Biochemist: What surface does this nanobody cover on its target, a bacterial BRO-N domain-containing protein?

The target: MSNLSVVHQQEVLGRSFKVYGTVDEPLFLAKDVAEWIGHTNLTVMMRMVEEEDKVLNNVSTLGGEQISTFITEDGIYEVLMQSRKPIAKQWKKEVKKILKNIRLNGGHVQIDREEES

The starting nanobody: QVQLVESGGGMVQPGGSLRLSCAASGFTFSRRWMSWVRRAPGKGPEWVSTINPSGGSTSYADSVKGRFTISRDNAKNTLYLQMNSLKPEDTALYYCATLPVTRNSFGPHWGQGTQVTVSS

This is the structural model for those sequences.
């Protein structure tokens, strides 16, 4: 059993990029995704997301604990692919690169090839 | 139309157990992430637990971790919450929920909830 936690964060294209959950099942705040691409209507943006890619969970903010909507990795790629905002394609490329790097570099078994299973 | 009907609440002594159920209809239950949310007297909604569509991934609030277990039966369109080692602080109205949920609301549809009261 585990809490939803931030497993990675960095600045991307002038915005905060936070990855919640786990490396294998990353989750993204819907509000963050909307901010990345300047989408002003969260409800409309979320219509691009399939049912299986929408997640209710808790997030810790500076203002305290808050119930929030998260999107799966597949869900954010769908949003970024369908978006007409110019920056969405660049965000898609950056997100794919970062998640690939996290998985390749965060895997503990890659540290010693003889012990990697 | 989305319908969620919670049941299984009741009165129990501290340290006791209860199993909550949520019967779902009006949507493709097996494709949805499902959650339990509770509202204690005089407080706003508190997230309790979330489970993915297959049931293979779960998460819990720190206040219930180790004591509560979320599960689902997709063949019966039913969500469960097994609550063990109950404390007076767990007293609340419990809802099952779908997305979206905001600070002032619970998912697009939810029932009246089921009351859990833990008192000595």
């Amino acid at each position: 059993m585990s809490n939803l936690s931030v497993v990675h964060q960095q600045e991307v294209l002038g915005r905060s990029f936070k990855v919640y959950g786990t490396v294998d099942e990353p989750l993204f705040l819907a509000k963050d995704v909307a901010e990345w691409i300047g989408h002003t209507n969260l409800t409309v943006m979320m219509r691009m997301v399939e049912e299986e890619d929408k997640v209710l969970n808790n997030v810790s903010t500076l203002g305290g604990e808050q119930i929030s909507t998260f999107i799966t990795e597949d869900g954010i790629y769908e949003v970024l692919m369908q978006s007409r905002k110019p920056i969405a394609k660049q965000w898609k490329k950056e997100v794919k690169k970062i998640l690939k790097n996290i998985r390749l570099n965060g895997g503990h078994v890659q540290i010693d090839r003889e012990e990697e299973s | 139309q989305v319908q969620l009907v919670e049941s299984g609440g009741g009165m129990v002594q501290p340290g006791g157990s209860l199993r909550l159920s949520c019967a779902a209809s009006g949507f493709t239950f097996s494709r949805r992430w499902m959650s339990w949310v509770r509202r204690a007297p005089g407080k706003g909604p508190e997230w309790v637990s979330t489970i993915n569509p297959s049931g293979g991934s779960t998460s819990y609030a720190d206040s219930v971790k180790g004591r509560f277990t979320i599960s689902r039966d997709n063949a019966k369109n039913t969500l469960y919450l097994q609550m063990n080692s109950l404390k007076p602080e767990d007293t609340a109205l419990y809802y099952c929920a779908t997305l979206p949920v905001t600070r002032n609301s619970f998912g697009p549809h939810w029932g009246q909830g089921t009351q859990v009261t833990v008192s000595s």

Structural biologist: It covers an acidic loop, Glu50 to Glu52, the following strand, Lys54 to Asn58, and nearby residues including Ile67 and Thr69. Numbering is sequential along each chain, with no antibody scheme. All structures and outcomes here are computed, so experiments might show something different.

Biochemist: In which direction does changing the binder's valine 101 to isoleucine push binding?

Structural biologist: Sharply downward, in the prediction. Val101, in CDR3, has no steady target contact, and the variant has no reliable placement, so contacts don't explain the drop. The starting design remains the reference, meaning the best so far.

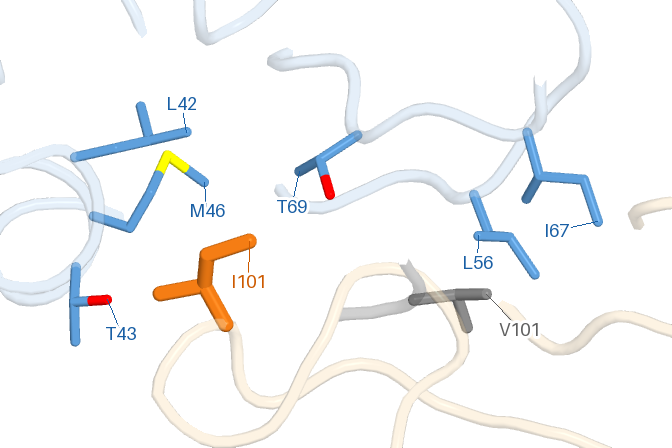
Valine 101 to isoleucine, overlaid on the reference pose, with the old side chain gray, the new orange, and target residues including Leu42, Met46 and Leu56 blue. Each close-up shows one of several predicted models, with close polar atoms joined by dashes; the text goes by what most predictions agree on, which may be fewer bonds.

Biochemist: Does tryptophan 33 to leucine, with serine 59 to threonine, outperform the reference?

Structural biologist: No, it is predicted to underperform badly. In CDR1, Trp33 lies against target Glu25, Glu52, Lys54, Val55 and Thr72 and hydrogen-bonds to the Glu52 backbone. In CDR2, Ser59 bonds to target Asn57. Leucine lacks the broad ring and its donor, which may matter, but the pose is uncertain and neither substitution is isolated.

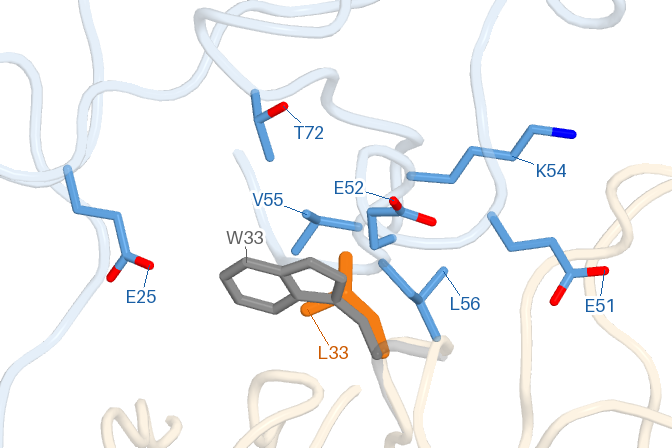
Tryptophan 33 to leucine, overlaid on the reference pose, with target Glu25, Glu52, Lys54 and Val55.

Biochemist: Suppose we change arginine 31 to glycine and valine 101 to leucine. Is that an upgrade?

Structural biologist: No, a large predicted downgrade, with no dependable pose. Arg31 in CDR1 forms salt bridges with target Glu50 and Glu52, plus a backbone hydrogen bond with Glu52. Glycine removes the charge and may loosen the loop, though the substitution at 101 could also contribute.

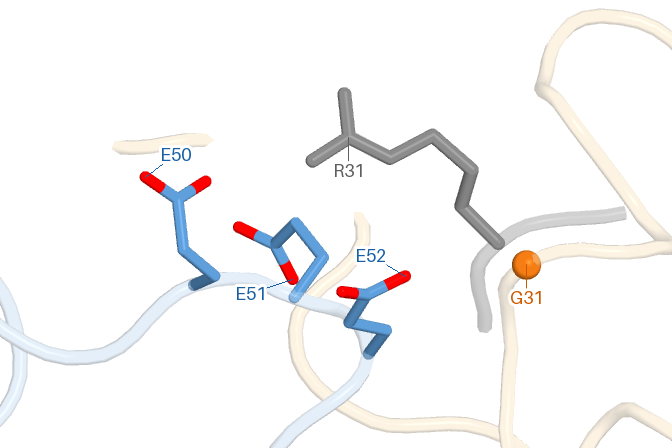
Arginine 31 to glycine, with target Glu50, Glu51 and Glu52.

Biochemist: Tell me whether arginine 32 to tyrosine, with serine 59 to tryptophan, leaves binding better or worse.

Structural biologist: Worse, as modelled. Tyrosine cannot keep the salt bridge from CDR1's Arg32 to target Glu51, and tryptophan may be too bulky where Ser59 meets target Asn57. Both are inferences, since the variant's placement is unresolved.

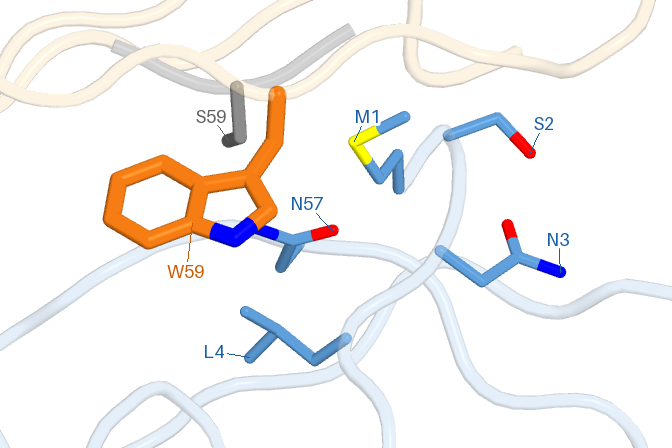
Serine 59 to tryptophan, with target Ser2, Asn3 and Asn57.

Biochemist: Do threonine 28 to proline and proline 53 to arginine cost us anything?

Structural biologist: Yes, predicted binding falls. The binder's Thr28 only grazes target Glu51, while Pro53 rests against target Glu52. Arginine might seem suited to that acidic loop, but adding and removing prolines could reshape CDR1 and CDR2. No trustworthy pose settles it.

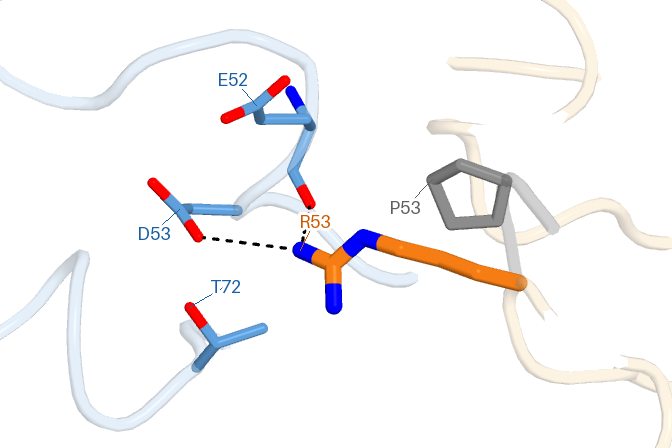
Proline 53 to arginine, with target Glu52, Asp53 and Thr72.

Biochemist: How do arginine 31 to glutamate and serine 35 to glycine affect affinity?

Structural biologist: Computed affinity decreases greatly, and no clear pose emerges. Glutamate would put a negative charge beside target Glu50 and Glu52, probably turning attraction into repulsion. Glycine also removes the hydroxyl of CDR1's Ser35, which bonds to the target's Leu56 backbone.

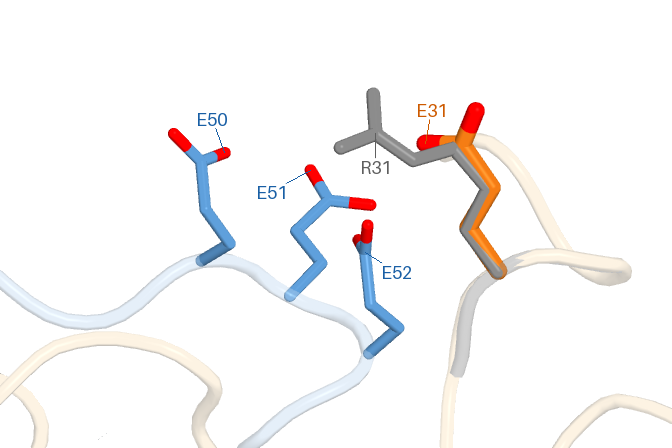
Arginine 31 to glutamate, overlaid on the reference pose, with target Glu50, Glu51 and Glu52.

Biochemist: Which way does tryptophan 33 to histidine move binding?

Structural biologist: Downward, by prediction. Histidine keeps the hydrogen bond to the target's Glu52 backbone, adds one to the Lys54 backbone and still touches Val55. However, packing against target Glu25, Glu52, Lys54 and Thr72 goes. That suggests the larger ring's coverage is worth more than an extra hydrogen bond.

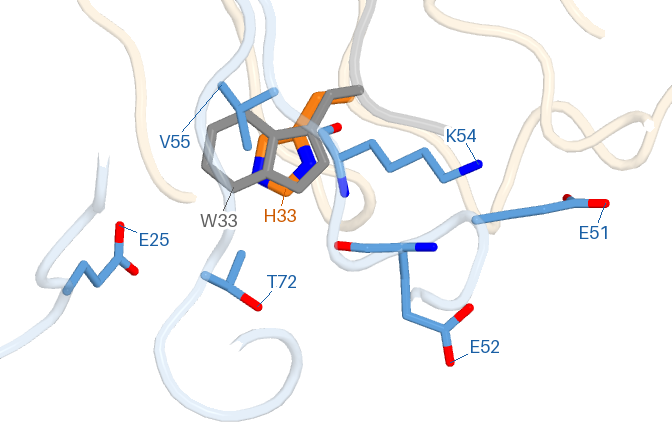
Tryptophan 33 to histidine, with target Glu25, Glu52, Lys54, Val55 and Thr72.

Biochemist: Does serine 35 to proline, with valine 101 to isoleucine, beat the reference?

Structural biologist: No, it is predicted to fall far short, without a settled pose. Proline cannot supply serine's bond to the target's Leu56 backbone. But Ile101 alone already does very poorly, so this round says little about proline itself.

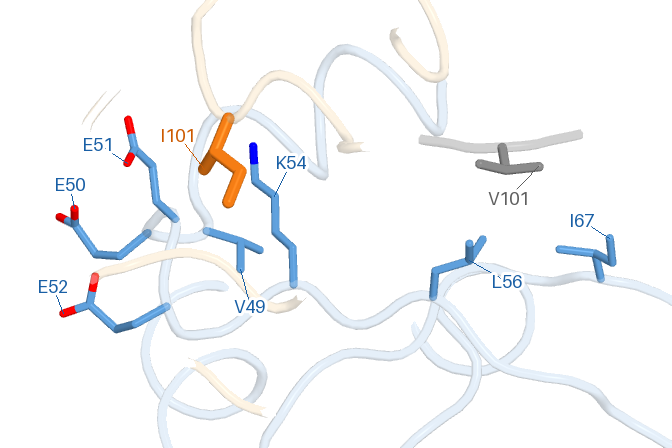
Valine 101 to isoleucine, overlaid on the reference pose, with target Glu50, Lys54 and Leu56.

Biochemist: Would leucine 99 to valine, with asparagine 104 to aspartate, be an upgrade?

Structural biologist: Yes, a predicted upgrade, and both CDR3 substitutions enter the reference. Val99 keeps leucine's contacts with target Lys54, Val55, Leu56 and Thr69. Asn104 has no steady partner, whereas Asp104 brushes target Arg47. A snugger fit or charge attraction could help, but their effects can't be separated.

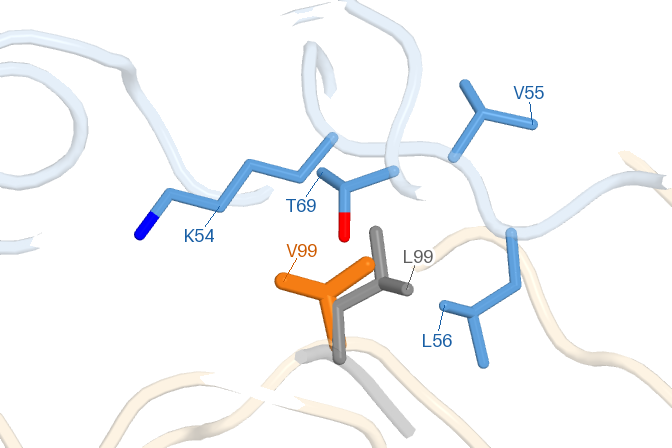
Leucine 99 to valine, with target Lys54, Val55, Leu56 and Thr69.

Biochemist: Against that reference, is asparagine 52 to histidine, with arginine 103 to tryptophan, better or worse?

Structural biologist: Far worse, in the model. Asn52 in CDR2 lightly touches target Glu25, and Arg103 in CDR3 lies against target Arg47. The rings may fit poorly there, but without a credible pose the cause stays open.

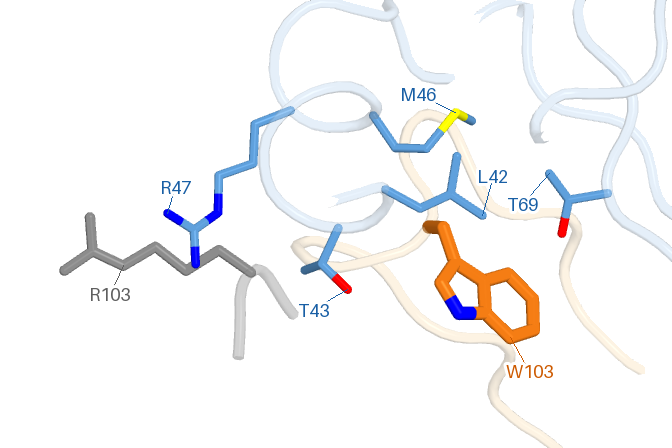
Arginine 103 to tryptophan, overlaid on the reference pose, with target Thr43, Met46 and Arg47.

Biochemist: Is there a cost to threonine 50 to leucine with phenylalanine 106 to asparagine?

Structural biologist: Yes, a heavy predicted loss. In CDR2, position 50 trades a hydrogen bond to the target's Leu56 backbone for contact with Val55. In CDR3, Asn106 loses phenylalanine's packing against target Leu42 and Thr69. Elsewhere, binder Trp47 loses target Ile67 and binder Ser59 loses target Asn57, although binder Asp62 gains a bond to target Ser2. That gain apparently cannot offset the polar and hydrophobic losses.

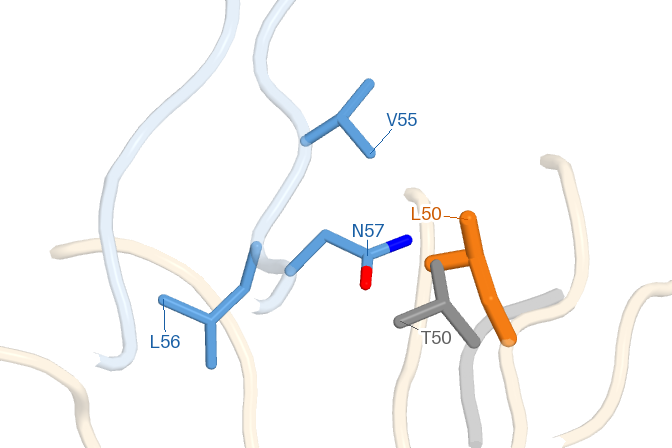
Threonine 50 to leucine, with target Val55, Leu56 and Asn57.

Biochemist: Evaluate serine 35 to tyrosine together with serine 105 to histidine.

Structural biologist: Predicted affinity decreases steeply. Tyrosine may crowd the spot where Ser35 bonds to the target's Leu56 backbone, while histidine enlarges a CDR3 residue that just reaches target Thr43. The variant can't be placed reliably, so crowding is only a guess.

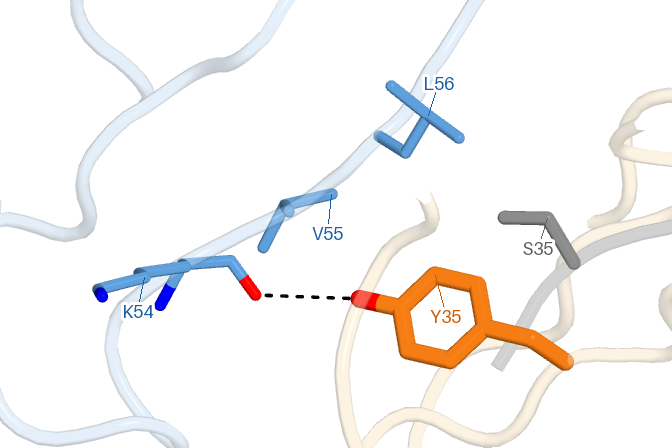
Serine 35 to tyrosine, with target Lys54, Val55 and Leu56.

Biochemist: Where does pairing threonine 50 to leucine with arginine 103 to tryptophan send binding?

Structural biologist: Far downward, as computed, leaving the pose undetermined. The pair removes the hydroxyl that bonds to target Leu56 and replaces the side chain beside target Arg47. Each substitution appears in another losing pair, but neither is tested alone.

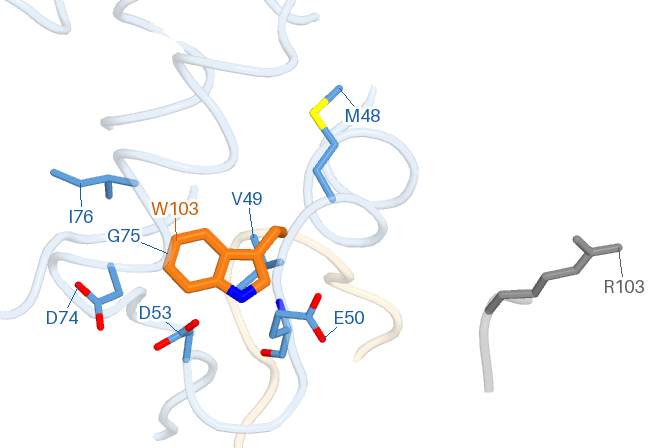
Arginine 103 to tryptophan, overlaid on the reference pose, with target Met48, Glu50 and Asp53.

Biochemist: Does serine 35 to arginine, with threonine 98 to tyrosine, outperform the reference?

Structural biologist: No, it underperforms by a wide predicted margin. Ser35 bonds to target Leu56, which CDR3's Thr98 also skims. Two large side chains there may obstruct the target strand, though there is no firm pose to confirm it.

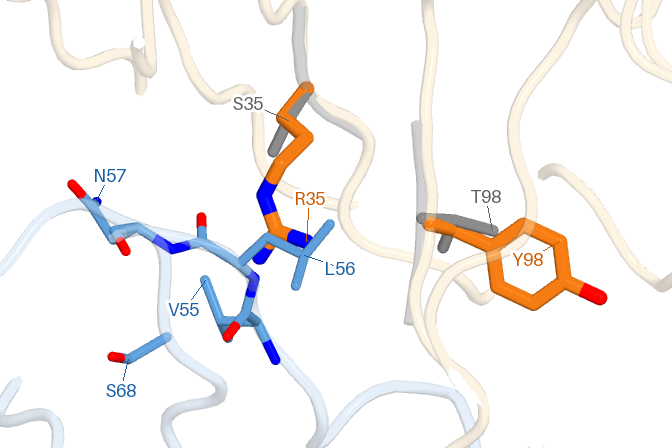
Serine 35 to arginine and threonine 98 to tyrosine, overlaid on the reference pose, with target Val55, Leu56 and Asn57.

Biochemist: Suppose we change proline 100 to valine. Is that an upgrade?

Structural biologist: Yes, a large predicted upgrade, and it joins the reference. Pro100 scarcely meets target Lys54, and Val100 has no steady contact. Its neighbor Val101, however, now nestles against target Met46, Arg47 and Lys54. Removing proline's backbone constraint plausibly lets CDR3 settle onto the target helix.

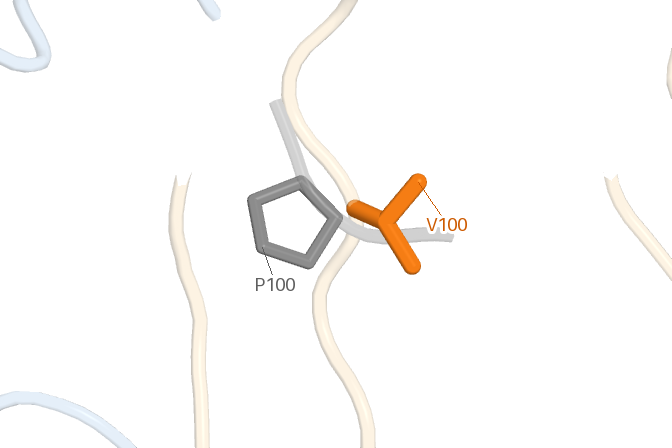
Proline 100 to valine, with no target residue close enough to draw.

Biochemist: Do alanine 97 to methionine and valine 99 to isoleucine cost anything?

Structural biologist: Yes, much predicted binding is lost, so neither is kept. In CDR3, Met97 presses against target Leu56, which alanine hardly reaches. Ile99 retains target Lys54, Leu56 and Thr69 but loses Val55. Extra bulk at either position may disturb the fit.

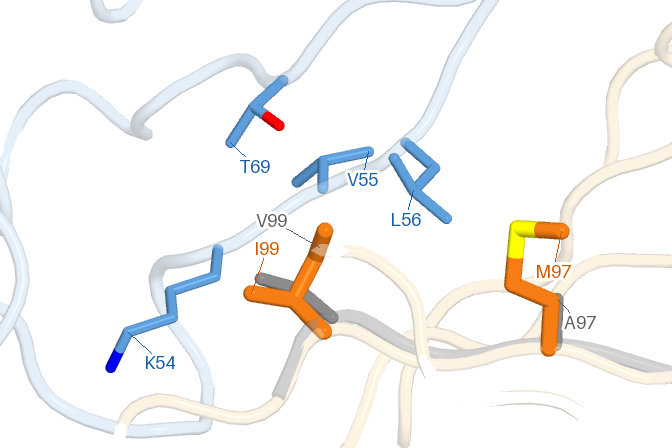
Valine 99 to isoleucine and alanine 97 to methionine, with target Lys54, Val55, Leu56 and Thr69.

Biochemist: Which design is best overall?

Structural biologist: The one carrying leucine 99 to valine, proline 100 to valine and asparagine 104 to aspartate. It is predicted to bind far better than the start, with a confidently modelled interface.

Its sequence: QVQLVESGGGMVQPGGSLRLSCAASGFTFSRRWMSWVRRAPGKGPEWVSTINPSGGSTSYADSVKGRFTISRDNAKNTLYLQMNSLKPEDTALYYCATVVVTRDSFGPHWGQGTQVTVSS

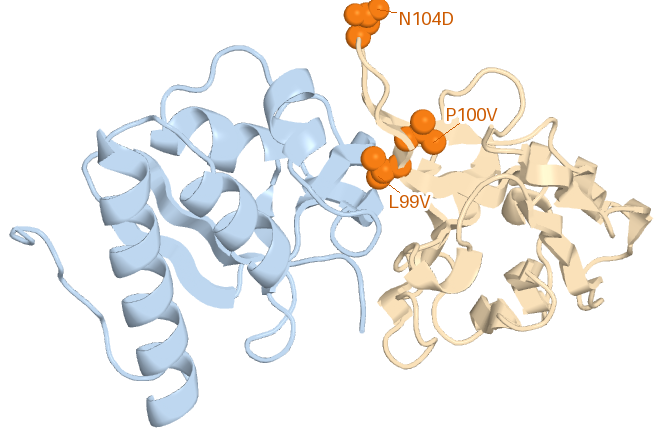
The final complex, with the target pale blue, the binder pale orange and the substituted side chains as orange spheres.

Biochemist: So what does this target want from a binder?

Structural biologist: The predictions favor positive charges at binder positions 31 and 32, facing the acidic loop, and tryptophan's broad ring at 33. Along the target strand, they favor keeping the binder's small, polar Ser35, Thr50 and Ser59, although Ser35 ends up packing against target Leu56 instead of hydrogen-bonding. Framework Val37 and Trp47 cover target Ile67.

In CDR3, they favor compact Val99 on the strand, Val101 and aromatic Phe106 against the helix, and valine over proline at 100. An acidic residue at 104 may help near target Arg47.

They argue against histidine at 33 and, at least while Pro100 is present, isoleucine at 101. More tentatively, because the evidence comes from paired substitutions, they disfavor removing the CDR1 charges, giving up the ring at 106 or adding bulk around target Leu56.